Mutating a nanobody against Bradyrhizobium Bll0869

The target is the Bll0869 protein from Bradyrhizobium.

Target sequence: MLRTTLALVVIATIPGRTSYAQQRPLTDAEKKIITSTYGSRLKDPLSAQYRWPNLIKAQADAPDYCFQVNAKNSYGGYVGFQTVLGSVTQRNGTVVGYRYKMGAESSSMMNDTASEFCAIGGYRFQ

Starting nanobody, numbered sequentially along the chain: QVQLVETGGGLVQPGGSLRLSCTASGFSLSRASATWYRQAPGKQRELVAVIFIKRDRINYTDSVRGRFTISRDNTKNMVYLQMNSLKPEDTAVYYCNVLFSDSWGQGTQVTVSS

Backbone model:
């Protein structure tokens, strides 16, 4: 009778509202699209280490996306994981492009701003 | 259609205070992270302060922390920058914006000079 209607209301809204409809992991191919663009900003892109959270707002055409990178400085030492804010362009539910916006740069103000913006957008990192 | 207009700049002596205002039209500041930038002669524009969508999240650049206060009034669609203990190094054109907008207003000149 109304069990299907009740299940639609309950299942779709288990914590985070409809978050399952709006987030997904990236594929390895999509990660490569991001690193091929972002890597040009690094001294040693091949040694960079990444953390890849799920894409939030996976239904949007050009959602913000945040990841972390641990890259080497000019002296060959890793600087620790830093948050990078950018956006991805999607076509038919697949990431086909990436644009850097802010983070993992020399300005602590810009890095802190990127981290807070990412956290507000639901991107959490340890 | 989308506009941000800065007012309140002027000439002030070192140690003085100014309050800058930013009026937004064509969109709601309640759904945006509002910013103040400044650009001194011969320097790149720098982010000075951010007030995020969440009301108790505010960041300042180190050189202004403790002297400047960003605030907003969502009912008036305005953002403010209270600048106290002004120094000659604070001399710049000040711009308000929202994060990641490439559209800049005219700004307001702040000059700190004896």
């Amino acid at each position: 009778m109304l069990r299907t209607t009740l299940a639609l209301v309950v299942i779709a809204t288990i914590p985070g509202r409809t978050s399952y409809a709006q987030q997904r992991p990236l594929t390895d191919a999509e990660k490569k699209i991001i690193t091929s663009t972002y890597g040009s900003r690094l001294k040693d892109p091949l040694s960079a280490q990444y953390r890849w959270p799920n894409l939030i707002k996976a239904q949007a055409d050009a959602p913000d996306y945040c990841f972390q990178v641990n890259a080497k400085n000019s002296y060959g030492g890793y600087v620790g994981f830093q948050t990078v804010l950018g956006s991805v362009t999607q076509r038919n539910g697949t990431v086909v492009g990436y644009r850097y916006k802010m983070g993992a740069e020399s300005s602590s103000m810009m890095n802190d701003t990127a981290s807070e913006f990412c956290a507000i957008g639901g991107y959490r990192f340890q | 259609q989308v506009q941000l207009v800065e007012t309140g700049g002027g000439l002030v002596q070192p140690g003085g205070s100014l309050r800058l205002s930013c009026t937004a039209s064509g969109f709601s500041l309640s759904r945006a992270s509002a910013t103040w930038y400044r650009q001194a002669p011969g320097k790149q524009r720098e982010l000075v302060a951010v007030i995020f969508i969440k009301r108790d999240r505010i960041n300042y650049t180190d050189s202004v922390r403790g002297r400047f206060t960003i605030s907003r009034d969502n009912t008036k669609n305005m953002v403010y920058l209270q600048m106290n203990s002004l120094k000659p190094e604070d001399t710049a054109v000040y711009y308000c914006n929202v994060l990641f907008s490439d559209s800049w207003g005219q700004g307001t000149q702040v000059t700190v000079s004896s």

All structures and outcomes here are computed rather than measured, with each effect judged by comparing how the predicted interfaces score.

Mutant 1. With the starting nanobody as the working design, the first mutation is phenylalanine 52 to leucine, in CDR2. The ring lies against Thr113, Glu116, Phe117 and Ile120 on a target helix. The mutant scores far below the working design. It has no reliable predicted placement, so the reason is an inference: leucine, though hydrophobic, probably cannot replace a broad, flat ring spanning successive helical turns.

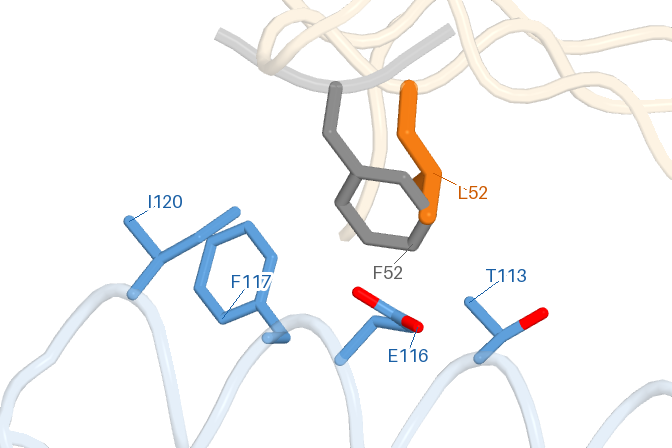
Phenylalanine 52 to leucine, with the old side chain in gray, the new one in orange, and target Thr113, Glu116, Phe117 and Ile120 in blue. Dashes in these pictures mark polar contacts in a single prediction; the text counts only contacts that most of the models share.

Mutant 2. Also in CDR2, asparagine 59 to serine shortens a side chain that rests on target Met109. This scores far below the working design, and the binder's position becomes uncertain. Serine may simply be too short to reach the methionine.

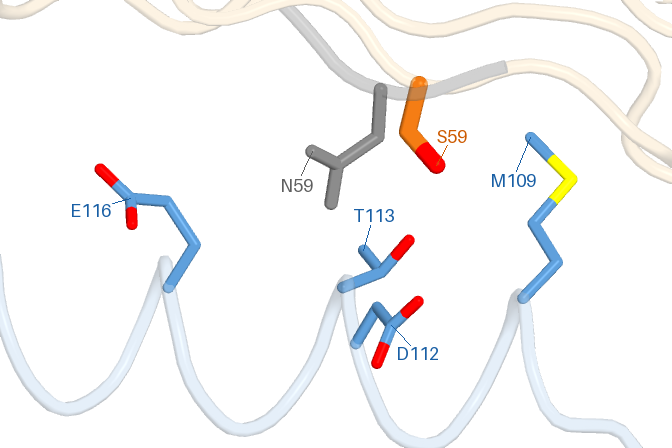
Asparagine 59 to serine, beside target Met109, Asp112, Thr113 and Glu116.

Mutant 3. Arginine 57 to asparagine in CDR2 comes with leucine 99 to isoleucine in CDR3. Arg57 forms a salt bridge with target Glu116, while Leu99 sits against target Thr113 and Phe117. The pair scores far below the working design, with no dependable model of the complex. Asparagine gives up the charge and isoleucine moves the branch closer to the backbone; either could be responsible.

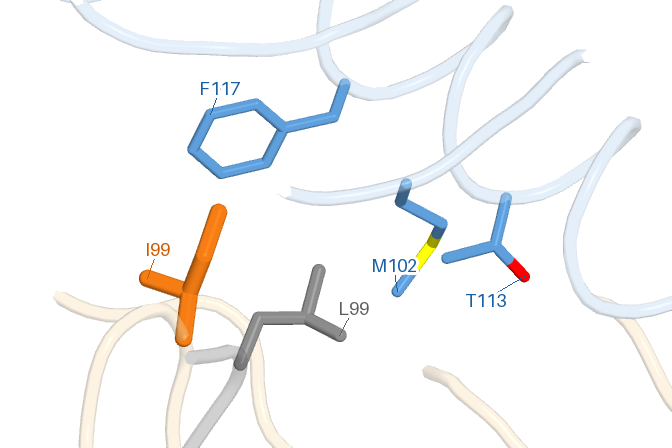
Leucine 99 to isoleucine, laid onto the working design's pose, with target Met102, Thr113 and Phe117.

Mutant 4. Here valine 50 to serine, in CDR2, accompanies leucine 99 to alanine. Val50 only grazes target Met109 and Thr113, whereas Leu99 leans on Thr113 and Phe117. The score falls far below that of the working design, and no clear binding arrangement emerges. Both mutations remove nonpolar surface facing the helix, a plausible cost that cannot be divided between them.

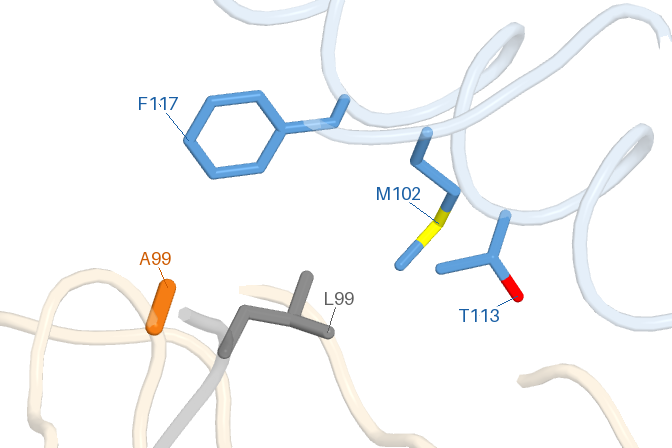
Leucine 99 to alanine, overlaid on the working design's pose, near target Met102, Thr113 and Phe117.

Mutant 5. Phenylalanine 100 to alanine removes a CDR3 ring that touches Leu85, Lys101 and Met102 on the target's strands and Phe117 on its helix. This mutant scores far below the working design and cannot be placed with confidence. A methyl group presumably leaves the space between strands and helix unfilled.

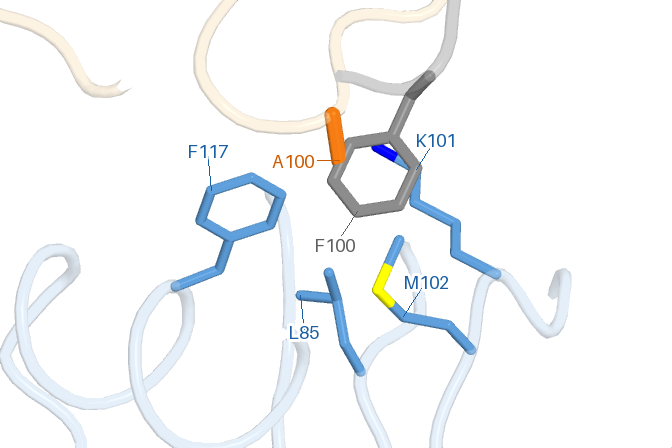
Phenylalanine 100 to alanine, among target Leu85, Lys101, Met102 and Phe117.

Mutant 6. Serine 33 to isoleucine, in CDR1, is combined with valine 50 to serine. Both original residues make only glancing contact, Ser33 with target Phe117 and Val50 with target Met109 and Thr113. Together the mutations score far below the working design, leaving no trustworthy pose. Isoleucine could crowd the interface, or serine could remove useful support at position 50, which has now changed in two poorly scoring pairs.

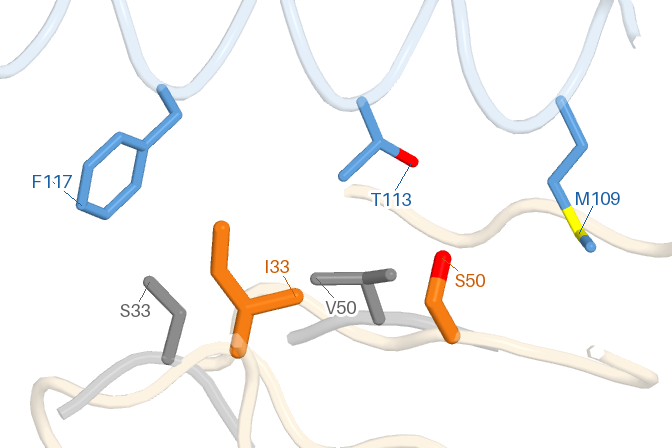
Serine 33 to isoleucine and valine 50 to serine, with target Met109, Thr113 and Phe117.

Mutant 7. The next pair is serine 33 to threonine and leucine 99 to threonine. Ser33 brushes target Phe117, and Leu99 contacts both that ring and Thr113. The result is a score far below the working design's, with the complex poorly defined. A shorter, more polar residue at 99 seems ill suited to an aromatic neighbor, although this mutant does not separate the two mutations.

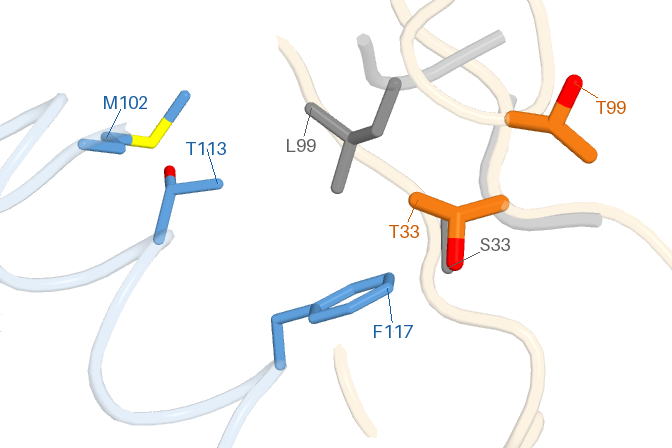
Leucine 99 to threonine and serine 33 to threonine, laid onto the working design's pose, with target Met102, Thr113 and Phe117.

Mutant 8. Asparagine 59 to leucine replaces the amide lying on target Met109 with a hydrocarbon of similar size. It scores above the working design. Leu59 keeps the Met109 contact and also reaches target Asp112 and Thr113. A nonpolar side chain of this length probably covers the helix more fully, which fits the poor result with the short, polar serine. Leu59 is carried forward in the new working design.

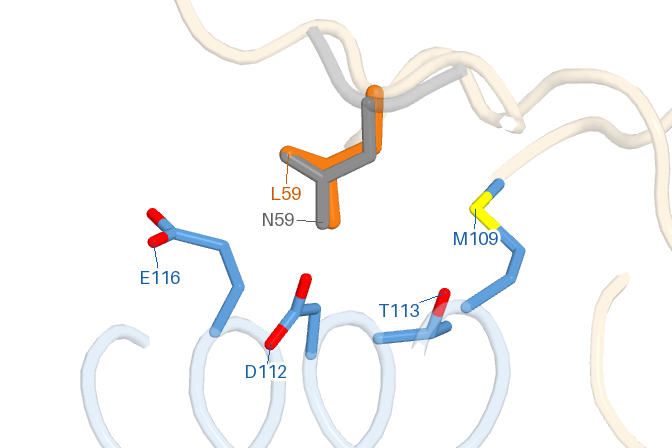
Asparagine 59 to leucine, facing target Met109, Asp112, Thr113 and Glu116.

Mutant 9. Leucine 99 to phenylalanine puts a ring where the leucine meets target Thr113 and Phe117. The mutant scores far below the working design, and the prediction offers no firm placement. Hydrophobicity alone is evidently insufficient here. The site may require leucine's particular size and shape, a reading consistent with the earlier pairs containing isoleucine, alanine and threonine.

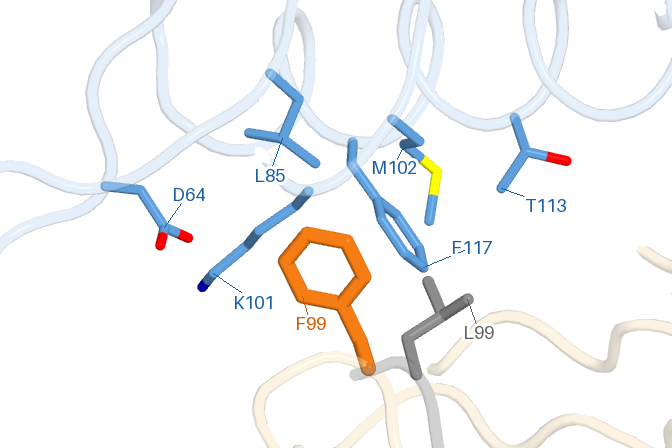
Leucine 99 to phenylalanine, with target Asp64, Leu85, Lys101, Met102, Thr113 and Phe117.

Mutant 10. Serine 33 to threonine is now paired with phenylalanine 100 to leucine. Ser33 lies at the edge of target Phe117, and Phe100 spans target Leu85, Lys101, Met102 and Phe117. This combination scores above the working design. Thr33 still only skims Phe117, while Leu100 retains the ring's partners except Met102, which binder Leu99 picks up. Binder Asp102 also gains a salt bridge to target Arg99. CDR3 may settle differently around the smaller residue, but neither mutation can be credited alone. Both join Leu59 in the working design.

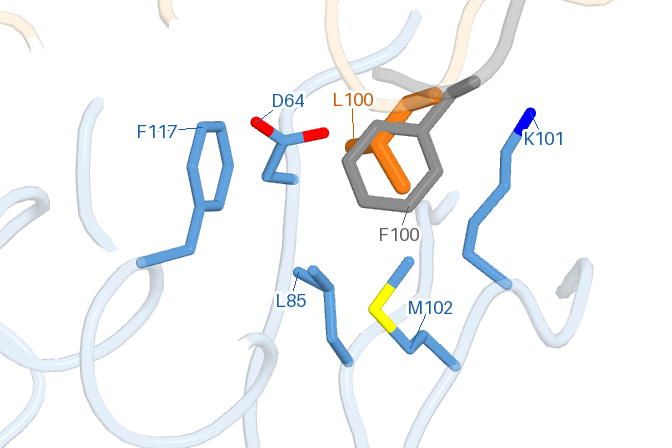
Phenylalanine 100 to leucine, with target Asp64, Leu85, Lys101, Met102 and Phe117.

Mutant 11. Leucine 100 to alanine trims the side chain now touching target Leu85, Lys101 and Phe117. Its score lands far below the working design's, without a credible pose. Alanine has fared poorly in place of both phenylalanine and leucine, suggesting that this position needs substantial hydrophobic bulk.

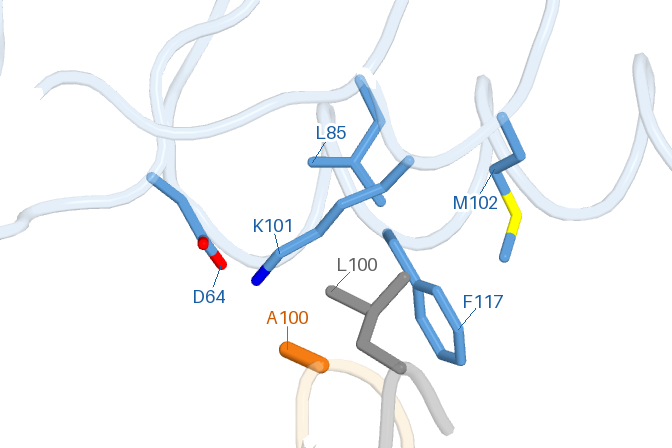
Leucine 100 to alanine, near target Asp64, Leu85, Lys101, Met102 and Phe117.

Mutant 12. Phenylalanine 52 to leucine is tried in the current background, where the ring still covers target Thr113, Glu116, Phe117 and Ile120. It scores far below the working design. This time the contacts can be read: Leu52 keeps Glu116, Phe117 and Ile120 but loses Thr113. That supports the idea that the ring's full breadth across the helix matters.

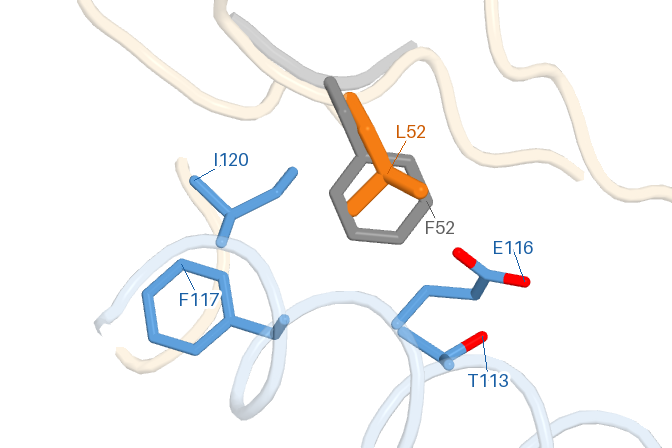
Phenylalanine 52 to leucine, against target Thr113, Glu116, Phe117 and Ile120.

Mutant 13. Arginine 57 to lysine comes with leucine 100 to isoleucine. Arg57 lies against target Glu116 and pairs with its charge; Leu100 contacts target Leu85, Lys101 and Phe117. The mutant scores about level with the working design and is not adopted. Lys57 preserves the salt bridge, while Ile100 keeps only Lys101. The contacts do not explain why that loss costs so little.

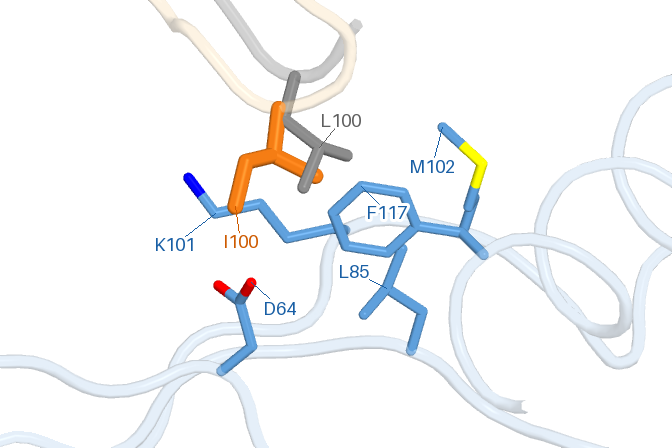
Leucine 100 to isoleucine, with target Asp64, Leu85, Lys101, Met102 and Phe117.

Mutant 14. Threonine 33 to serine is combined with leucine 99 to glutamate. Thr33 lightly touches target Phe117, and Leu99 nestles among target Met102, Thr113 and Phe117. This one scores below the working design. Ser33 now rests on Phe117, but Glu99 makes only faint contact with target Lys101 and Phe117, and binder Leu100 trades Leu85 and Lys101 for Met102. A charge in this largely nonpolar site is the likelier cause, though it is not tested alone.

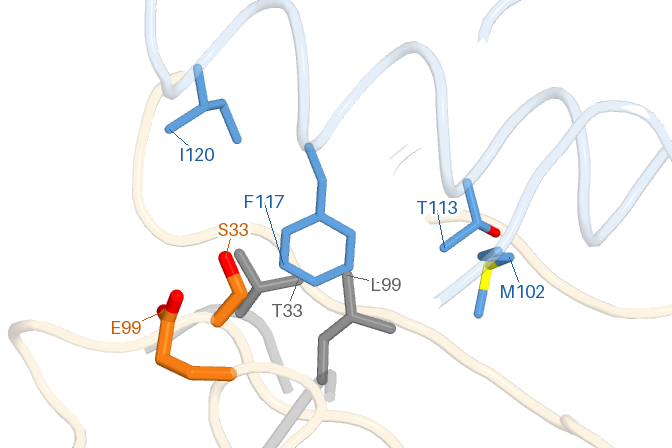
Leucine 99 to glutamate and threonine 33 to serine, with target Met102, Thr113, Phe117 and Ile120.

Mutant 15. Arginine 57 to lysine is paired with leucine 100 to phenylalanine, changing the salt-bridge partner of target Glu116 and the residue against target Leu85, Lys101 and Phe117. The score is essentially unchanged, so the working design stays. The pose shifts, and Lys57 touches Glu116 without a salt bridge. Phe100 takes target Met102 back from Leu99, and the bridge from binder Asp102 to target Arg99 disappears. Phenylalanine and leucine both appear acceptable at 100, which cautions against attributing the gain in mutant 10 to leucine or that bridge alone.

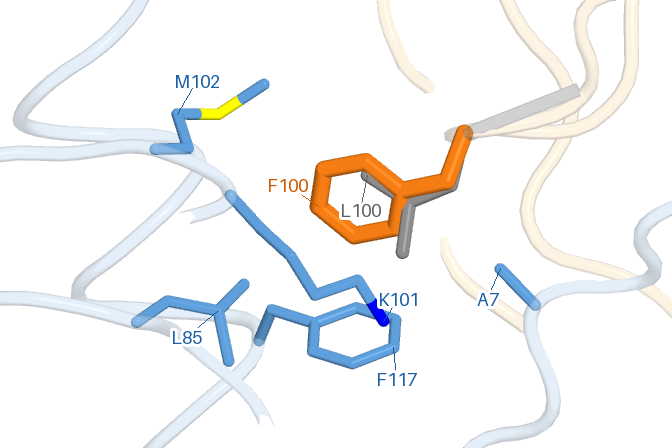
Leucine 100 to phenylalanine, with the working design laid onto the mutant's pose, near target Ala7, Leu85, Lys101, Met102 and Phe117.

Mutant 16. On its own, arginine 57 to lysine changes the positive group paired with target Glu116. It scores on a par with the working design, which keeps arginine. Lys57 remains against Glu116 but forms no salt bridge, so a long, positive side chain nearby may be sufficient without a close ion pair.

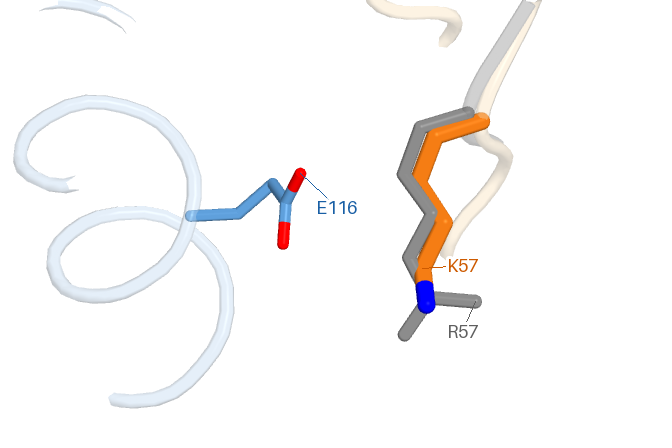
Arginine 57 to lysine, beside target Glu116.

Mutant 17. Valine 50 to glutamine alters a residue that, in the working design, sits directly against target Thr113. The mutant scores far below that design, and its placement is unresolved. A longer, polar side chain probably fits badly in this space. A preference for something compact and nonpolar would also fit both pairs containing Ser50.

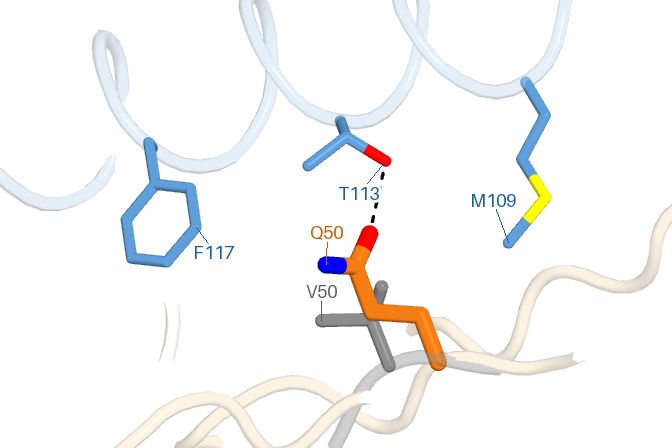
Valine 50 to glutamine, facing target Met109, Thr113 and Phe117.

Mutant 18. Threonine 33 to serine, made alone, removes a methyl group from a residue in marginal contact with target Phe117. Mutant and working design score about the same, and threonine is retained. Ser33 has no consistent target contact, and binder Leu99 loses target Met102. Neither the methyl group nor that contact appears decisive, so the gain in mutant 10 still has no single explanation.

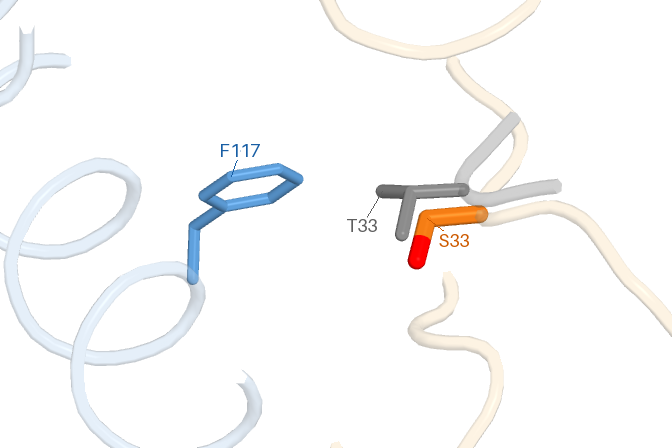
Threonine 33 to serine, next to target Phe117.

Mutant 19. Phenylalanine 52 to isoleucine accompanies arginine 57 to lysine. Phe52 covers target Thr113, Glu116, Phe117 and Ile120, and Arg57 bridges to Glu116. The pair scores far below the working design and yields no reliable complex. Since Lys57 alone makes little difference, Ile52 is the probable cause, again pointing to a need for the ring.

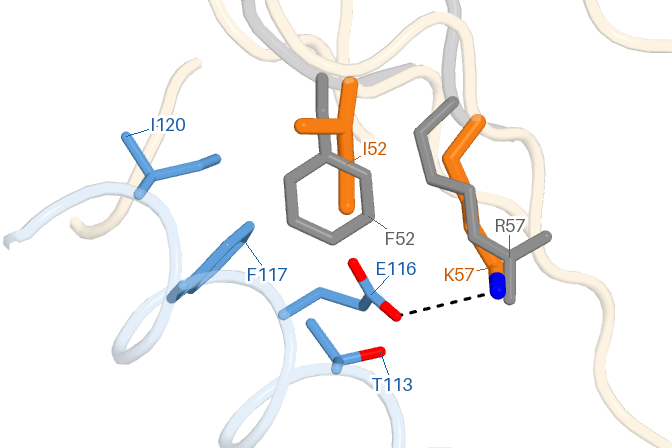
Phenylalanine 52 to isoleucine and arginine 57 to lysine, with target Thr113, Glu116, Phe117 and Ile120.

The best design overall is mutant 10, carrying serine 33 to threonine, asparagine 59 to leucine and phenylalanine 100 to leucine. It scores far above the starting nanobody, and its interface is predicted with moderate confidence.

Final sequence: QVQLVETGGGLVQPGGSLRLSCTASGFSLSRATATWYRQAPGKQRELVAVIFIKRDRILYTDSVRGRFTISRDNTKNMVYLQMNSLKPEDTAVYYCNVLLSDSWGQGTQVTVSS

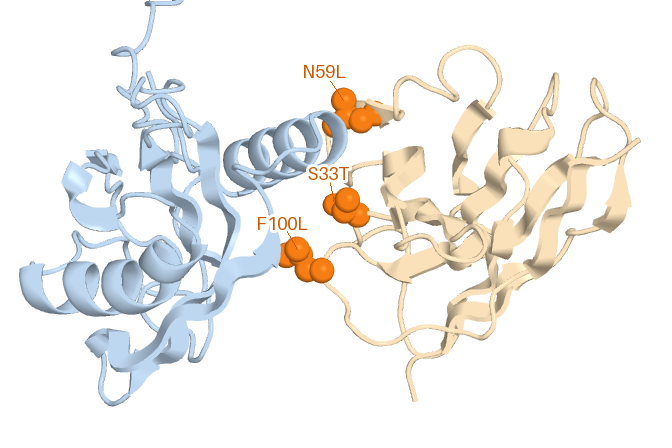
The whole final complex, with the target in pale blue, the binder in pale orange and the side chains that differ from the start as orange spheres.

The predictions favor a binder that lays closely fitted, mostly nonpolar side chains along the target helix from Met109 to Ile120 and onto the neighboring strands. On the binder, that means an aromatic ring at 52, a compact valine at 50 and leucines at 59 and 99, with Leu59 the only improvement traced to a single mutation. Position 100 calls for a sizeable hydrophobic residue: leucine, phenylalanine or isoleucine. Arginine or lysine serves at 57, opposite target Glu116, and serine or threonine at 33. Binder Leu47, Lys54 and Thr61 also touch the helix, and Asp102 pairs with target Arg99, but these positions are untested.

The predictions disfavor trading the binder's ring at 52 for a branched side chain, shrinking 59 to serine or 100 to alanine, and putting phenylalanine at 99 or glutamine at 50. Smaller, beta-branched or acidic residues at 99, serine at 50, asparagine at 57 and isoleucine at 33 also look best avoided, though that evidence comes only from paired mutations.